# Changing a nanobody against ribosomal protein eS24

The nanobody covered the face of a β-sheet and an adjoining loop on small ribosomal subunit protein eS24 from Nitrososphaerota. Hydrophobic side chains lay across the middle of this surface, with charged residues around them. All structures and binding effects described here were computed, not measured.

Target: MGIKMLEKLSESRNDVIGRSELILVADVDGGTPSRGETIKAVSELLKIDTNRLALVRIKPSFGSSKTLINVRVYDTPEALLIFEPRYRLIRQGLLEPKKEKGRAAS

Starting nanobody: QVQLVESGGGLVRTGGSLRLSCAASGSSSPPIMWKWYRQAPGLQREWIATIYITGRVYYASSVEGRFTGSRENEETVYLYLNNLEPEDTAVYYCEVTYAENFDEYWGQGTQVTVSS

Residues are numbered sequentially along each chain, not by an antibody scheme. Each trial changed the parent, meaning the best design up to that point, and was compared with it.

## Trial 1: A99F

Variant A99F was predicted to be a severely compromised binder. In the parent, A99 of CDR3 packed against target I23, but the variant could not be placed reliably on the target. A phenyl ring may have needed more room than the methyl group had occupied.

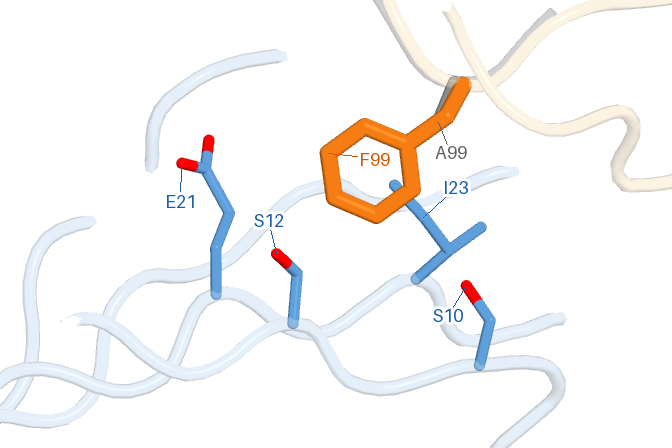
A99F near target S10, S12, E21 and I23, with the old side chain gray, the new one orange and target residues blue. These views use one predicted model apiece and draw its polar contacts as dashes; some don't hold up in repeat predictions, and the text doesn't count them.

## Trial 2: F102L

For F102L, predicted binding was lower. F102 of CDR3 lay against target I23, R57, K59, L68, I69 and N70. The smaller leucine kept the backbone hydrogen bond to K59 but no longer reached I69 or N70. Binder I32 gained target I23, while T54, R56 and N101 each lost an interaction, so the cost may have extended beyond position 102.

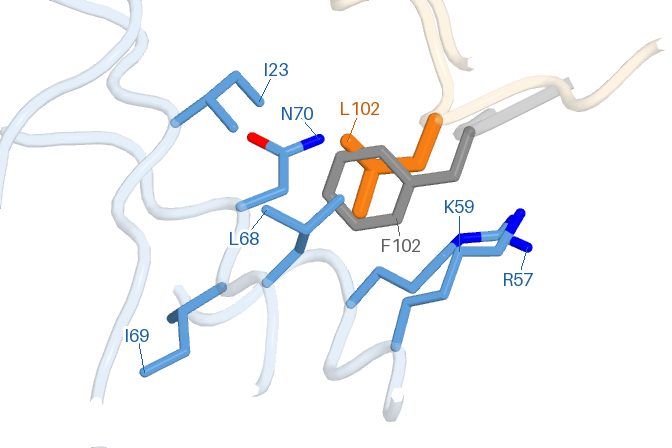
F102L among target I23, R57, K59, L68, I69 and N70.

## Trial 3: Y52L+V57T+D103R

The Y52L+V57T+D103R variant showed improved binding in the prediction. In CDR2, L52 kept the tyrosine's packing on target L9 but lost V25. Binder positions 57 and 103 made no steady contact before or after.

Elsewhere, binder I32 reached target L9, framework Y37 hydrogen-bonded to the backbone of target F62, and framework W47 packed on target G63, although F102 lost its backbone hydrogen bond. The nanobody may have settled closer to the target loop, but no single change could be credited. This variant became the parent.

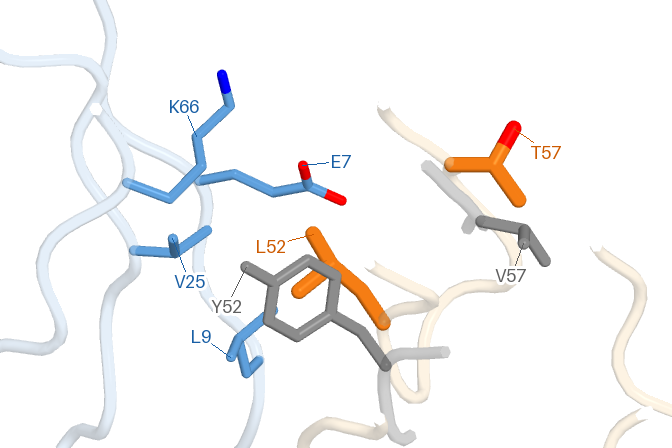
Y52L and V57T with target E7, L9, V25 and K66.

## Trial 4: N101G

The N101G change left predicted affinity about the same. N101 of CDR3 only grazed target R57 in this parent, whereas glycine formed a backbone hydrogen bond to it. The asparagine side chain apparently contributed little. The parent was retained.

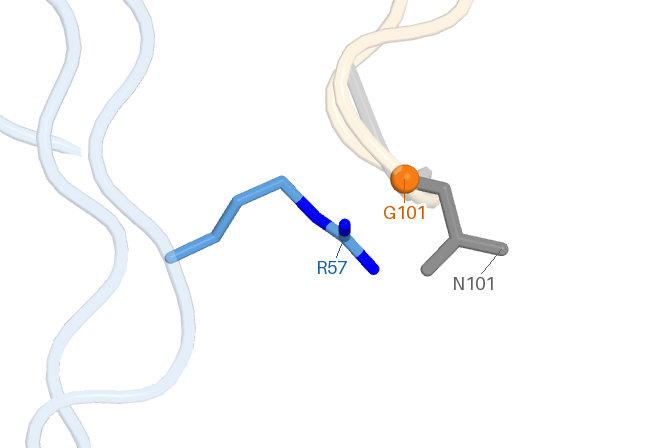
N101G beside target R57.

## Trial 5: I32T+T97D+N101G

With I32T+T97D+N101G, the nanobody was expected to bind far more loosely. I32 of CDR1 had packed on target L9 and L68, and T97 of CDR3 on L68. No dependable binding arrangement emerged for the variant. Since N101G alone had been tolerated, the likelier cause was the added polarity and charge against these leucines.

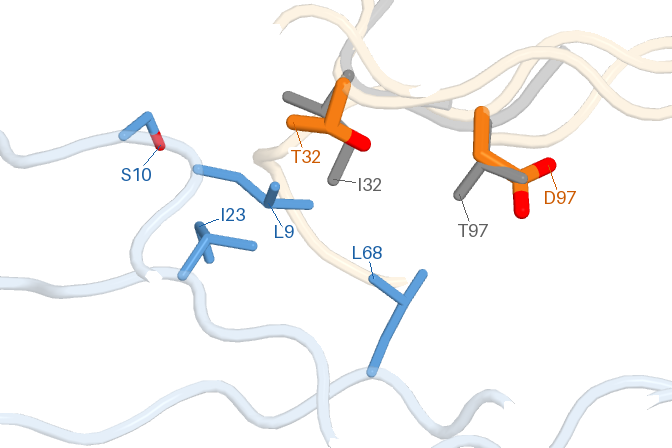
I32T and T97D, laid onto the parent's pose, near target L9, S10, I23 and L68.

## Trial 6: I32V+T57V+F102L

The I32V+T57V+F102L variant was a better predicted binder than its parent. V32 packed on target L9 and I23, where isoleucine had touched L9 and L68. L102 again gave up target I69 and N70, but restored the backbone hydrogen bond to K59. Binder position 57, back to valine, still made no steady contact. Binder L52 gained target V25, and A99 lost I23.

F102L had been unfavorable alone in the starting design, so its effect may have depended on the surrounding residues, or the accompanying changes may have outweighed it. This variant became the parent.

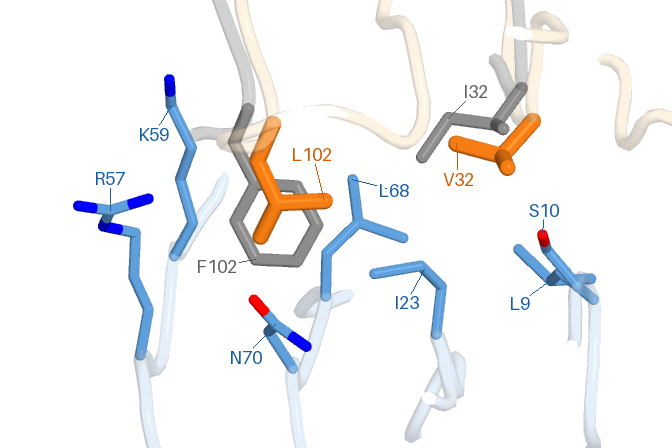
F102L and I32V with target L9, S10, I23, R57, K59, L68 and N70.

## Trial 7: Y58E+T97G+E104Q

Variant Y58E+T97G+E104Q behaved in the model as a much weaker binder. Y58 of CDR2 had packed on target K66. Glutamate formed a salt bridge there but also approached the like charge of target D27, while binder R56 came close to the positive K66. G97 lost the packing on target L68, and Q104 in CDR3 still touched target K59 but lacked the salt bridge. L102 also lost its backbone hydrogen bond. Repulsion and lost contacts probably outweighed the new ion pair.

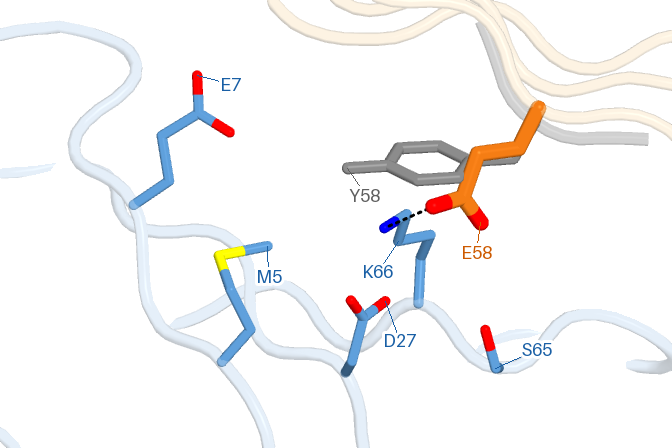
Y58E near target M5, E7, D27, S65 and K66.

## Trial 8: T54E+Y58R+L102M

For T54E+Y58R+L102M, computed binding was far lower, and the model found no convincing complex. T54 of CDR2 had brushed target E7, K8 and L9, and Y58 had packed on target K66. Glutamate near E7 and arginine near K66 could each have introduced repulsion. The effect of methionine at the central position 102 could not be separated from theirs.

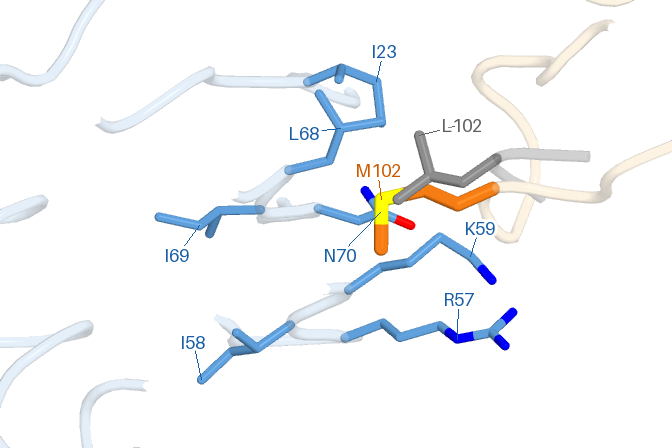
L102M among target I23, R57, I58, K59, L68, I69 and N70.

## Trial 9: L52T+R56H+L102N

Predicted binding of the L52T+R56H+L102N variant was greatly impaired. In the parent, L52 covered target L9 and V25, R56 of CDR2 paired with target E7, and L102 covered target I23 and L68. The variant's placement was uncertain, plausibly because polar residues replaced both leucines while histidine removed a dependable positive charge.

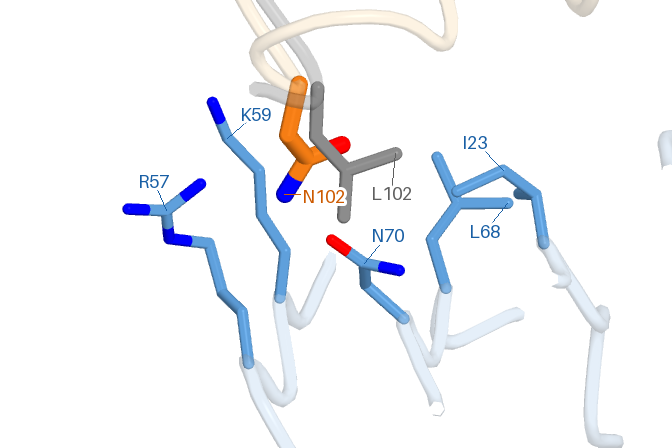
L102N, laid onto the parent's pose, near target I23, R57, K59, L68 and N70.

## Trial 10: Y58L+L102V+E104T

The Y58L+L102V+E104T changes sharply decreased predicted affinity, leaving no trustworthy pose. All three shortened side chains that had rested on the target: Y58 on K66, L102 on the patch around I23, and E104 on K59. Lost reach and the missing negative charge were plausible causes.

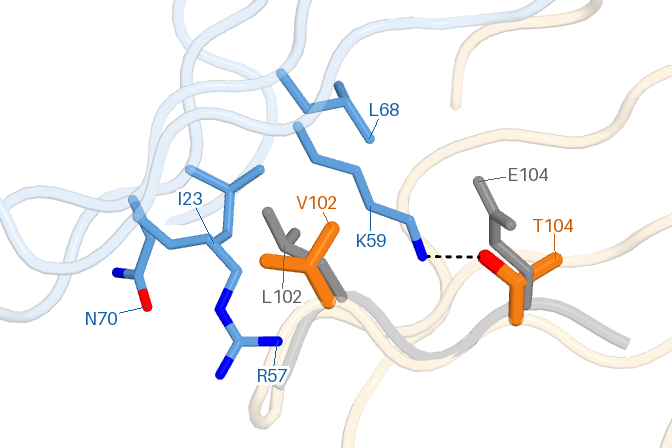
L102V and E104T near target I23, R57, K59, L68 and N70.

## Trial 11: L52H+Y58H+L102I

With L52H+Y58H+L102I, the nanobody was modelled as binding much more loosely. H52 kept target L9 and hydrogen-bonded to E7, but left V25, which binder M33 now touched. H58 still packed on target K66. I102 exchanged target I23 for N70 and kept its backbone hydrogen bond. Poorer hydrophobic coverage may have contributed, although the contacts did not fully explain so large a decline.

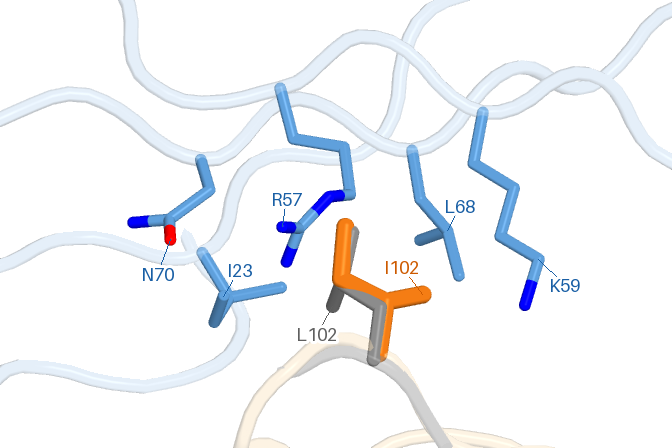
L102I among target I23, R57, K59, L68 and N70.

## Trial 12: Y58F

The Y58F variant was predicted to be about as good a binder as the parent, which was retained. Phenylalanine packed on target K66 just as tyrosine had. This suggested that the ring supplied the useful contact and the hydroxyl was dispensable.

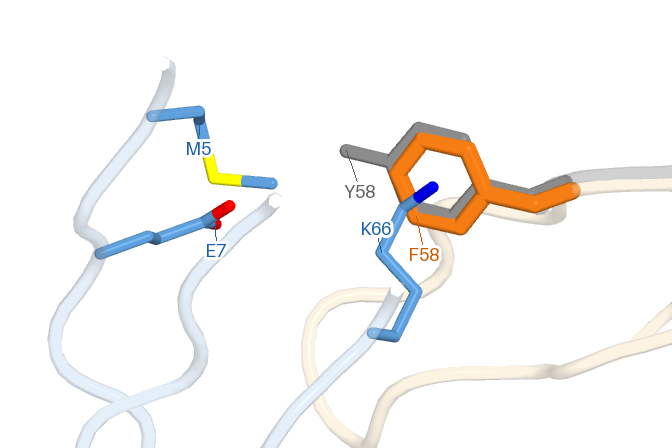
Y58F with target M5, E7 and K66.

## Trial 13: R56Y

Variant R56Y was a compromised binder in the prediction. Arginine had formed a salt bridge with target E7, whereas tyrosine made no steady contact. Binder A99 regained target I23, apparently too little to offset the lost charge pairing.

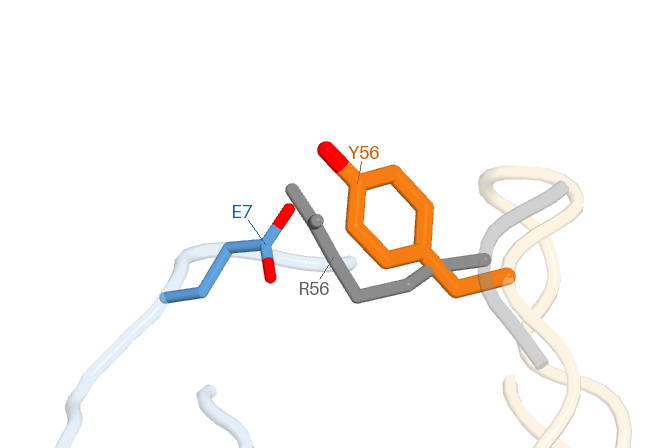
R56Y beside target E7.

## Trial 14: L52H+I53M+R56Q

For L52H+I53M+R56Q, expected binding was far lower. These CDR2 positions had covered target L9 and V25 and supplied the salt bridge to E7. No credible arrangement was found for the variant, perhaps because packing and charge pairing were disturbed together on one strand.

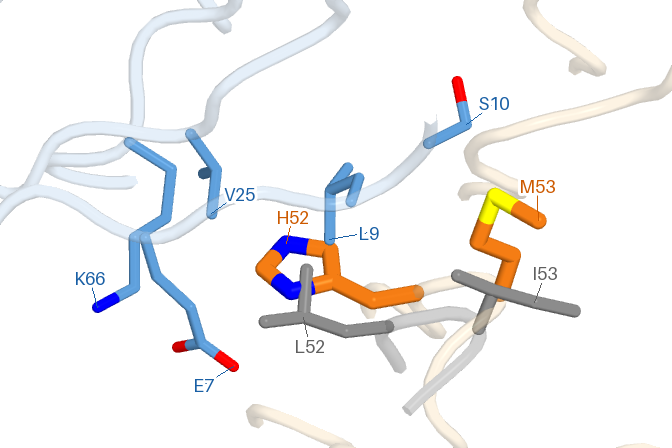
L52H and I53M near target E7, L9, S10, V25 and K66.

## Trial 15: N101G+L102F+E104T

The N101G+L102F+E104T variant showed impaired binding in the model. G101 preserved the backbone hydrogen bond to target R57. F102 recovered target I69 and N70 but lost its hydrogen bond to K59, and T104 scarcely reached the lysine with which glutamate had paired. Binder V32 shifted from target L9 to L68, while T54 gained L9. The weakened hold on K59 was a likely cost.

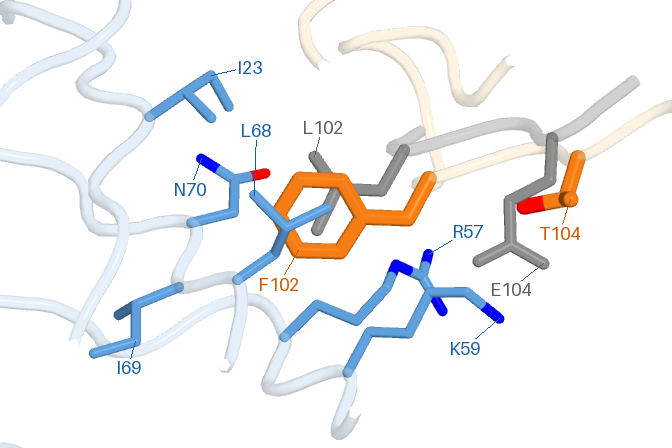
L102F and E104T with target I23, R57, K59, L68, I69 and N70.

## Trial 16: T54S

The T54S change increased predicted affinity. Threonine had only skimmed target E7, K8 and L9, but serine hydrogen-bonded to E7, and binder L52 gained packing on the same glutamate. Removing the methyl group may have let the hydroxyl approach more favorably. This variant became the parent.

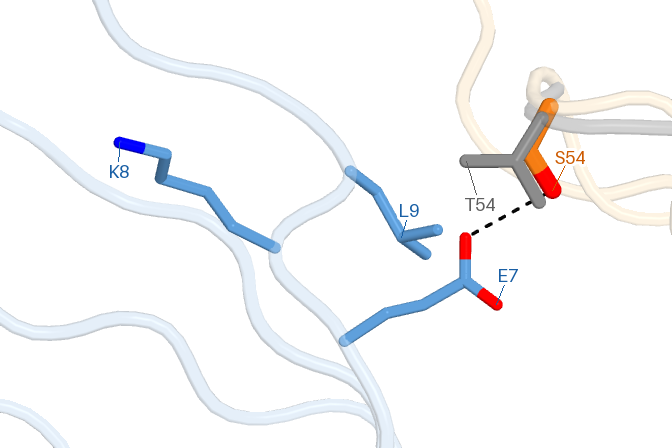
T54S near target E7, K8 and L9.

## Trial 17: I53M

With I53M, the nanobody was predicted to bind more loosely. Isoleucine had packed on target L9, which methionine touched only lightly. Binder V32 also lost target I23, while A99 gained it. The branched side chain seemed to fit better than the flexible one.

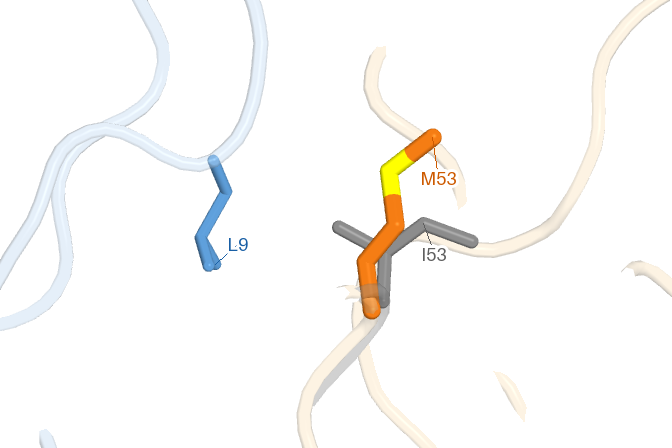
I53M beside target L9.

## The final design

The best design came from trial 16 and carried I32V+Y52L+T54S+F102L+D103R. It was predicted to bind far better than the starting nanobody, with a confidently modelled interface.

Final nanobody: QVQLVESGGGLVRTGGSLRLSCAASGSSSPPVMWKWYRQAPGLQREWIATILISGRVYYASSVEGRFTGSRENEETVYLYLNNLEPEDTAVYYCEVTYAENLREYWGQGTQVTVSS

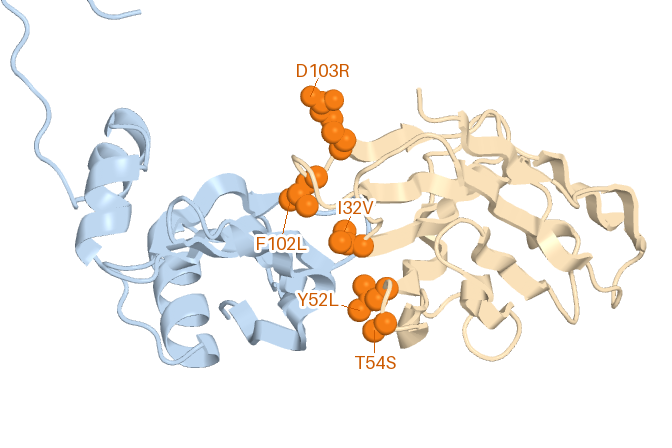
The final complex, with the target pale blue, the binder pale orange and side chains differing from the start shown as orange spheres.

## What the target wants from a binder

The predictions favored aliphatic side chains over target L9, I23, V25 and L68, supplied by binder V32, M33, L52, I53 and L102, with T97 also on L68. They favored a small residue at binder position 99 and an aromatic ring at 58, against target K66.

Around this core, the favored design placed S54 against target E7 and E104 against target K59, with backbone hydrogen bonds from binder positions 101 and 102 to target R57 and K59. Binder K35, Y37 and W47 held the target loop from S61 to S64. Arginine was preferred to tyrosine at binder position 56, although its salt bridge was not a steady feature of the final model.

The predictions argued against bulk at 99 and methionine at 53. They also disfavored polar replacements over the hydrophobic patch, like charges close together and loss of the negative charge at 104, though these were tested only in combinations.